# Designing a minibinder against YtkD

The target is the putative 8-oxo-dGTP diphosphatase YtkD from Jeotgalicoccus.

Target sequence: MKTFTDFEGRRVTLENSYVENTKHVLIIPKFNGQFLLTKHKERGVEFPGGKVDEGESLVEGAQRELYEETGGLVGNLHFVGTYTVHDDEETFSKAAFCCNIERLDELKHYYETHGPMLVDDIDDIADDDKSLLLKDDCIVYLYNEVRENGCQ

Starting binder: MSLKEALEELRALLQDIFEELREFRKRRKKNGDGDGGDDKDDRAAAKPWRAAMEANYAVNKALKKQ

Predicted complex (target, then binder):
């Protein structure tokens, strides 16, 4: 188990197993050797993710969030860890996955984003364009694990 | 029409279905109060999404073999 501190000073723990009652997902997707991110209109550039719906598994929610935000279609996701943010008022966990996207569709609408963005390395993204989430130490750690070890 | 052409037409149809399901879900979440909507409606949306994903995966797998 690894420990980090987020932007608000909250304790973050990372573990290699699923955590009960996890309702959020994060996806570190690759397409043709590049990493696929979203350009959130308010937060900046970040990895796709979100809350799963009732009746969805974590994998189903991750597949849906990836497609809705980027047009990325994938059948196989690989679990890379669960991170838990510990807050005095509430705690929450995100299940993190990586994948190699099989097909990238151009969507009609991206709603909260300006659409997808492909990069060779997140360090190629200007710091002012990065969301706070993309600068988060735990998320950067997970990204570097995927970059160094691959997603297969 | 060839098998590959038929599969690509089915892929395009599935994309239209995904867009409709996405619009339904986004409308539901935007209009929900409090915690982002009614859990019953979320469960109802999950079944067609699951079916569409399974079909799309099968089509993609078949296309890879062409």
């Amino acid at each position: 188990m690894k420990t980090f501190t987020d932007f608000e000073g909250r304790r973050v723990t990372l573990e290699n197993s699923y955590v009960e009652n996890t309702k959020h997902v994060l996806i570190i997707p690759k397409f043709n050797g590049q990493f696929l991110l979203t350009k959130h209109k308010e937060r900046g550039v970040e990895f796709p993710g979100g809350k799963v719906d009732e009746g969805e598994s974590l994998v189903e929610g991750a597949q849906r969030e990836l497609y809705e935000e980027t047009g990325g279609l994938v059948g196989n996701l690989h679990f890379v860890g669960t991170y838990t943010v510990h807050d005095d008022e509430e705690t929450f966990s995100k299940a993190a996955f990586c994948c190699n996207i099989e097909r990238l569709d151009e969507l009609k609408h991206y709603y909260e984003t300006h659409g997808p963005m492909l990069v060779d390395d997140i360090d190629d993204i200007a710091d002012d364009d990065k969301s706070l989430l993309l600068k988060d130490d735990c998320i950067v750690y997970l990204y570097n694990e995927v970059r160094e070890n691959g997603c297969q | 029409m060839s098998l590959k052409e038929a599969l690509e037409e089915l892929r395009a149809l599935l994309q239209d279905i995904f867009e409709e399901l996405r619009e339904f879900r986004k409308r539901r979440k935007k209009n929900g109060d409090g915690d982002g909507g009614d859990d019953k409606d979320d469960r109802a949306a999950a079944k067609p999404w699951r079916a569409a994903m399974e079909a799309n995966y099968a089509v993609n797998k078949a296309l890879k073999k062409q």

All structures and binding effects here are computed, and only experiments could confirm them.

## The helix 1 face and its helix 2 neighbours

The first variant, R11->Y with Q15->V, underperforms the starting design, our initial reference, in silico. Binder R11 forms a salt bridge with target D105, and Q15 rests against the same aspartate. Neither replacement offers a positive charge, and the variant cannot be placed reliably.

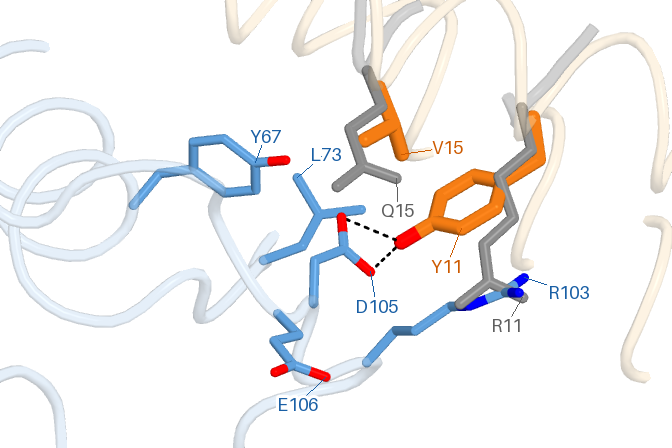
R11->Y and Q15->V near target R103, D105 and E106, with old side chains gray, new ones orange and target residues blue. The close-ups each come from a single predicted structure, whose polar contacts are dashed; the text counts only contacts that most of the models share.

With R11->W and R22->E, the modelled interface deteriorates. Binder R22 normally hydrogen-bonds to the backbone of target E68 and H109. Glutamate cannot donate those bonds and may be repelled by E68, while tryptophan forfeits the D105 bridge. No dependable pose emerges.

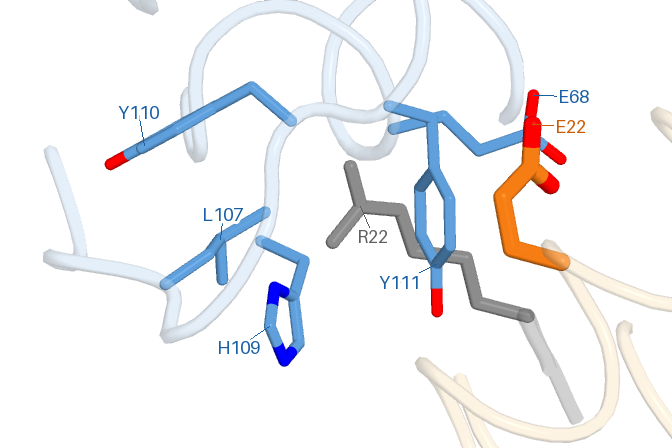
R22->E with target E68, H109 and Y111.

Pairing N56->Q with K64->G also underperforms in silico. Binder N56 lies against target L73 and hydrogen-bonds to R103, whereas K64 only grazes target E102. Glutamine may be too long, or glycine may loosen helix 2, but the pose is too uncertain to tell.

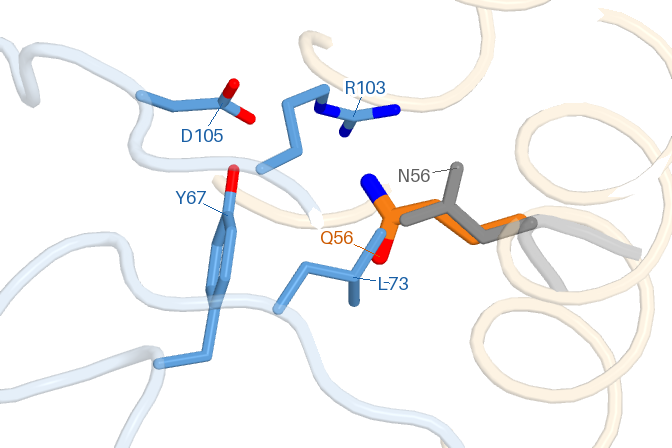
N56->Q laid onto the reference pose, near target L73 and R103.

R25->L with R43->Q makes the modelled interface deteriorate. Binder R25 bridges to an acidic cluster, target D53, E65 and E68, and R43 leans on target E54. No trustworthy pose results, plausibly because neutral side chains leave these carboxylates without positive partners.

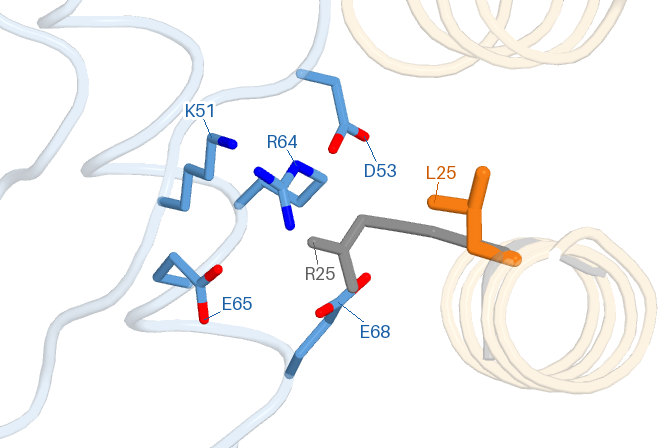
R25->L laid onto the reference pose, among target D53, E65 and E68.

The variant carrying R11->D and R43->N underperforms in silico. Its placement is unresolved, but aspartate would bring negative charge toward target D105, and asparagine lacks arginine's reach toward target E54.

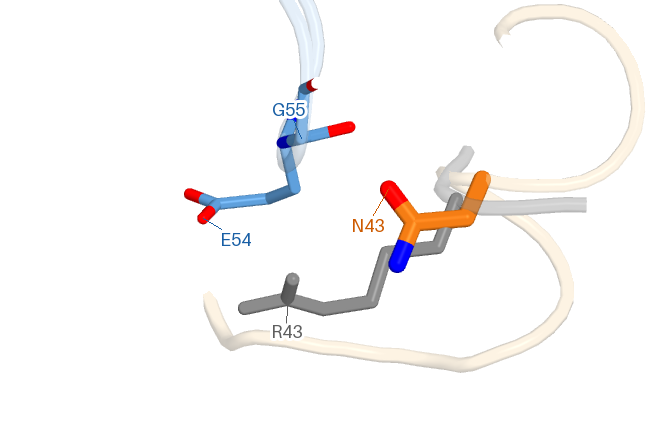
R43->N beside target E54 and G55.

## The loops around target E54 and L73

When D42->S joins Y57->L, the modelled interface improves. Binder D42 sat near the like-charged target D53; serine removes that charge and still touches E54. Y57 contacted only target G75, whereas leucine settles across L73, V74 and G75. Less repulsion and better hydrophobic fit could both contribute, and this variant becomes the reference.

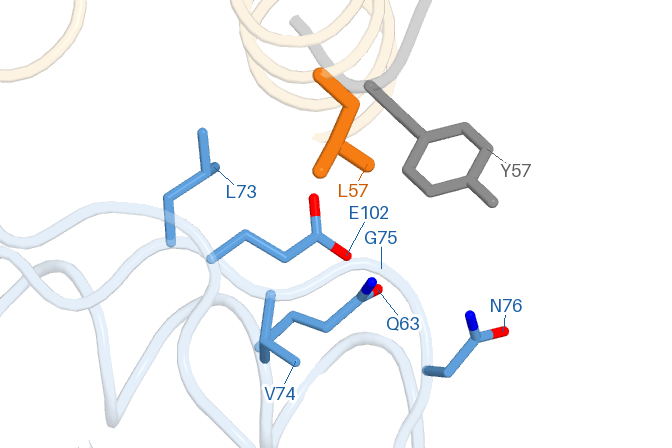
Y57->L against target L73, V74 and G75.

## Around target R103 and D105

R11->I with K64->E underperforms the new reference in silico. Isoleucine gives up the salt bridge to target D105 and scarcely reaches R103. Binder position 64 stays marginal to target E102, so position 11 shows the clearer loss.

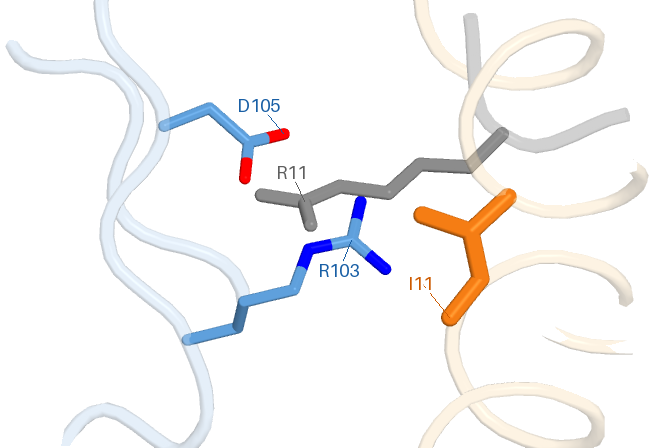
R11->I near target R103 and D105.

Under R22->N and N56->R, the modelled interface deteriorates. Asparagine loses the backbone bonds to target E68 and H109 and rests on Y67 instead. The new arginine reaches target Y67 and D105 but sits near the positive R103. The binder shifts and its R11 loses D105, suggesting that the new salt bridge comes at the expense of an existing one.

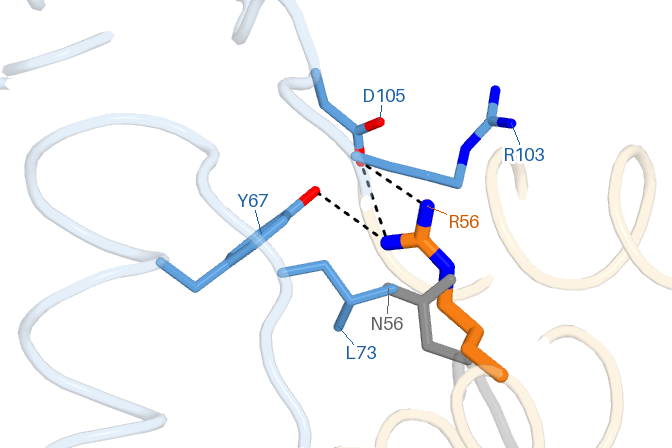
N56->R among target Y67, L73, R103 and D105.

R11->K together with K26->H outperforms the reference in silico. Lysine still lies against target R103 but lacks the D105 bridge, and binder Q15 now hydrogen-bonds to D105. Histidine stays on target Y111, exchanging a salt bridge with E112 for a hydrogen bond. These contacts do not readily explain the gain. Both substitutions carry forward.

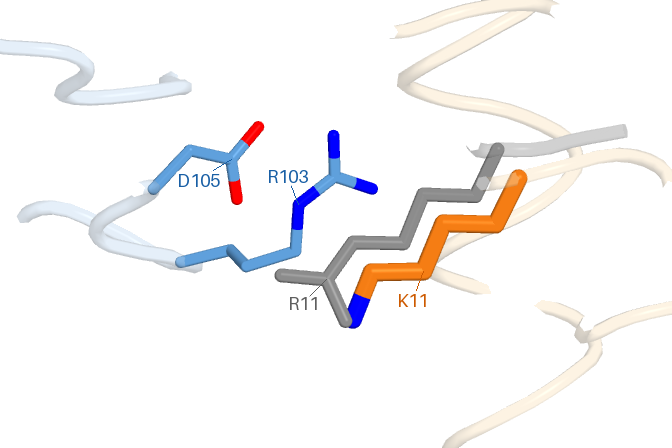
R11->K beside target R103 and D105.

With R50->Q and N60->Y, the modelled interface deteriorates sharply. Binder R50 had a salt bridge to target E60, and binder N60 fitted against target L73 and R103. Lost charge pairing and a bulky ring are both plausible causes, but there is no reliable pose to inspect.

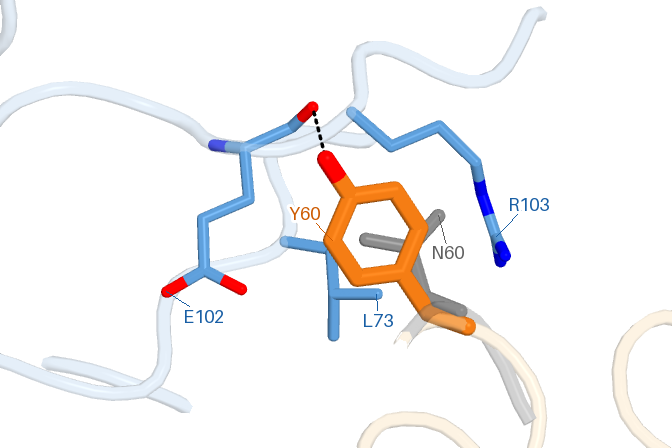
N60->Y near target L73, E102 and R103.

Next comes K11->H with E19->V, which underperforms in silico. Histidine gains hydrogen bonds to target R103 and D105. Valine, however, drops away from target K108, where binder E19 both packed and bonded to the backbone. That loss may outweigh the histidine's new bonds.

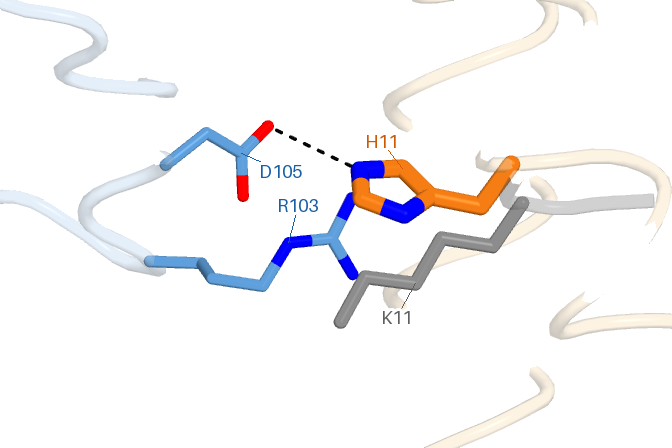
K11->H with target R103 and D105.

## The acidic cluster and target Y111

The modelled interface deteriorates markedly with E23->K and R25->D. Binder position 23 only brushes target Y111 either way. At 25, salt bridges to target D53 and E68 give way to a carboxylate facing E68, making this charge reversal the likelier cause.

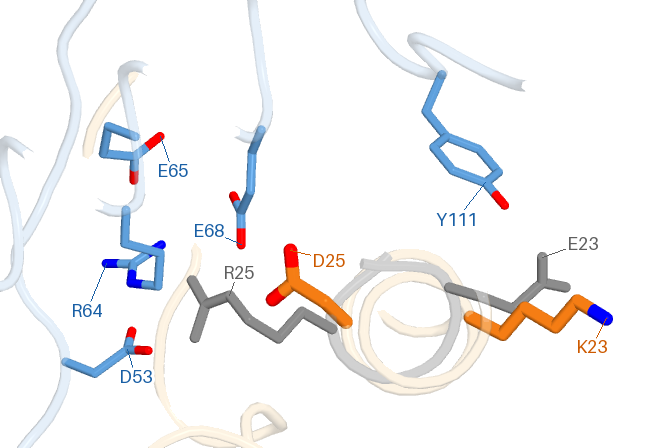
R25->D and E23->K with target D53, E65, E68 and Y111.

R25->E with K64->R underperforms in silico. The new binder arginine keeps lysine's hydrogen bond to the backbone of target E102, but glutamate at 25 holds no stable contact. Again, the acidic cluster seems to need a positive partner.

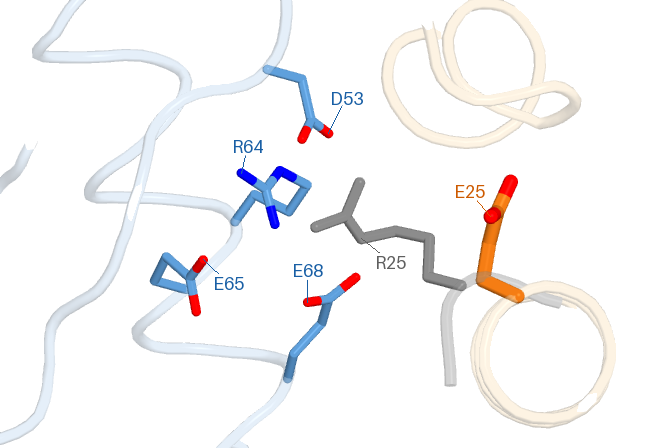
R25->E near target D53, R64, E65 and E68.

Combining R22->Y with A46->G, the next variant underperforms in silico. Tyrosine keeps contact with target E68 and Y111 but loses arginine's backbone bonds, while glycine gives up a faint touch on target E54 and E56. The binder shifts and its E19 loses the bond to target K108, perhaps because the ring fits poorly or glycine weakens the helix.

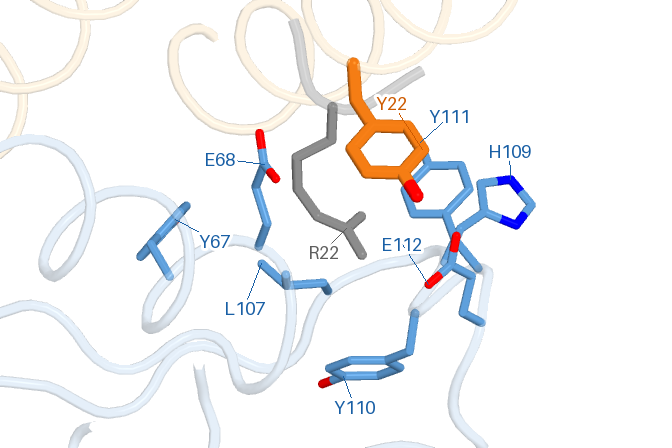
R22->Y among target Y67, E68, H109 and Y111.

For R22->I with N56->A, the modelled interface improves, giving a new reference. Isoleucine sits against target E68 and Y111, and alanine stays on target L73, although both surrender hydrogen bonds. Meanwhile binder E19 gains contact with target L107, and R25 regains a bridge to E65. Compact, nonpolar side chains may let the helices seat better, though neither substitution can be credited alone.

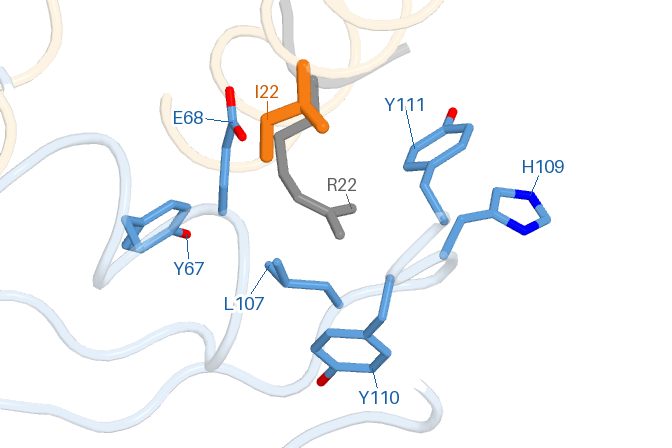
R22->I with target Y67, E68 and Y111.

## Along target Y67, E102 and K108

F18->M with N60->T leaves the modelled interface about level with the reference. Methionine covers target Y67 as phenylalanine did. Threonine trades contact with target L73 for a hydrogen bond to R103, an apparently even exchange. The reference stays.

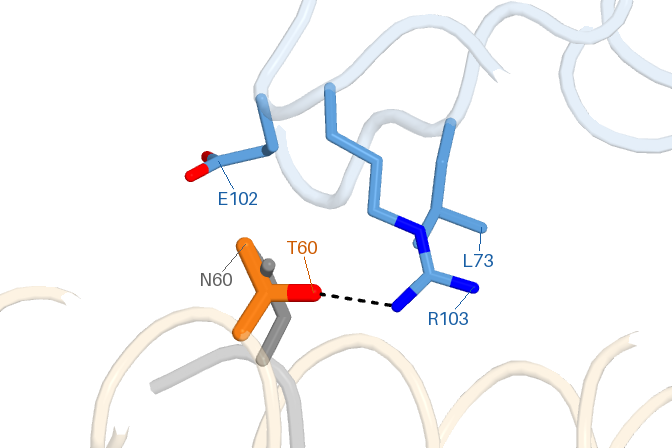
N60->T near target L73, E102 and R103.

F18->M with K61->R likewise performs about the same in silico and is not kept. Methionine again lies on target Y67, and arginine adds a salt bridge to target E102 where lysine had no lasting contact. Binder R25 loses its bridge to target E65, which may offset this.

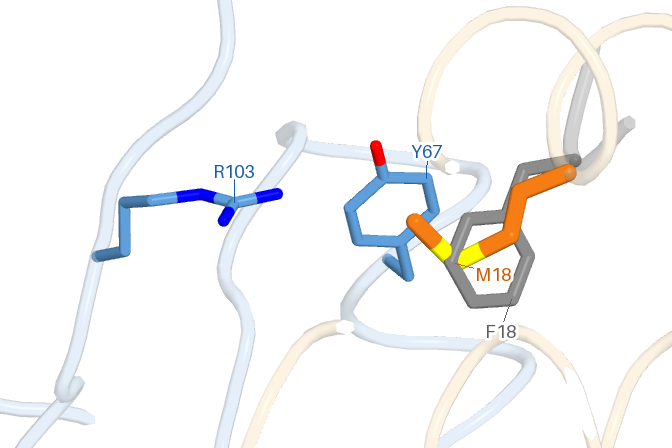
F18->M with target Y67 and R103.

E19->S with E23->D brings no appreciable change in silico, so the reference stands. Serine loses the packing on target L107 and the backbone bond to K108, while aspartate gains a hydrogen bond to target Y111, possibly compensating.

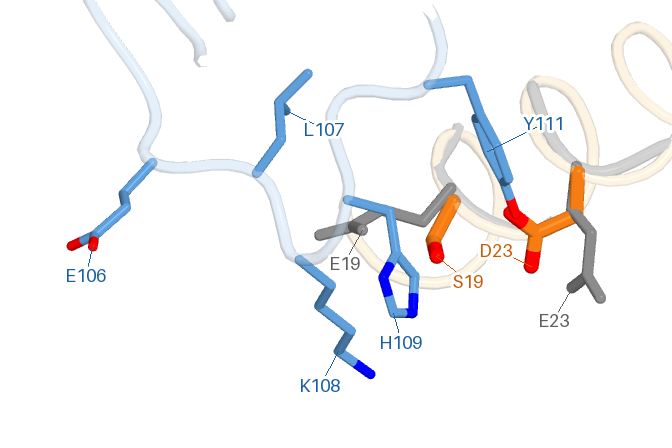
E19->S and E23->D with target L107, K108 and Y111.

## The complete interface

The best design carries R11->K, R22->I, K26->H, D42->S, N56->A and Y57->L. It far outperforms the start in silico, with a confidently predicted interface.

Final binder: MSLKEALEELKALLQDIFEELIEFRHRRKKNGDGDGGDDKDSRAAAKPWRAAMEAALAVNKALKKQ

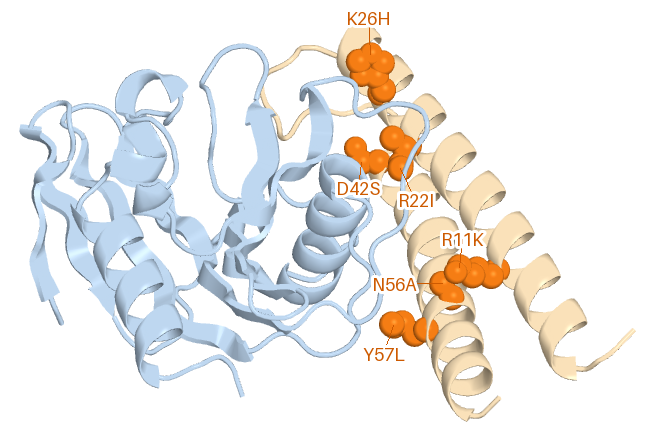
The final complex, with the target pale blue, the binder pale orange and side chains that differ from the start as orange spheres.

## What the target wants

The predictions most clearly favor arginine at binder position 25, facing target D53, E65 and E68. Variants with leucine or an acid there all fare worse. They also favor keeping R43 and R50 opposite target E54 and E60, and a neutral residue at 42.

Elsewhere they favor modest nonpolar side chains: isoleucine at 22 against target E68 and Y111, and alanine at 56 and leucine at 57 along the target's L73 loop. Binder position 18 accepts phenylalanine or methionine on target Y67. Lysine at 11 beside target R103 and histidine at 26 on target Y111 are preferred as a pair. Binder Q15 and E19 hold the backbone of target E106 and K108, although serine at 19 is tolerated alongside aspartate at 23.

The predictions argue against acids at binder positions 11, 22 and 25, aromatic rings at 11, 22 and 60, and longer side chains at 56. Because substitutions came in pairs, these preferences remain inferences, and an added hydrogen bond or salt bridge does not by itself guarantee better predicted binding.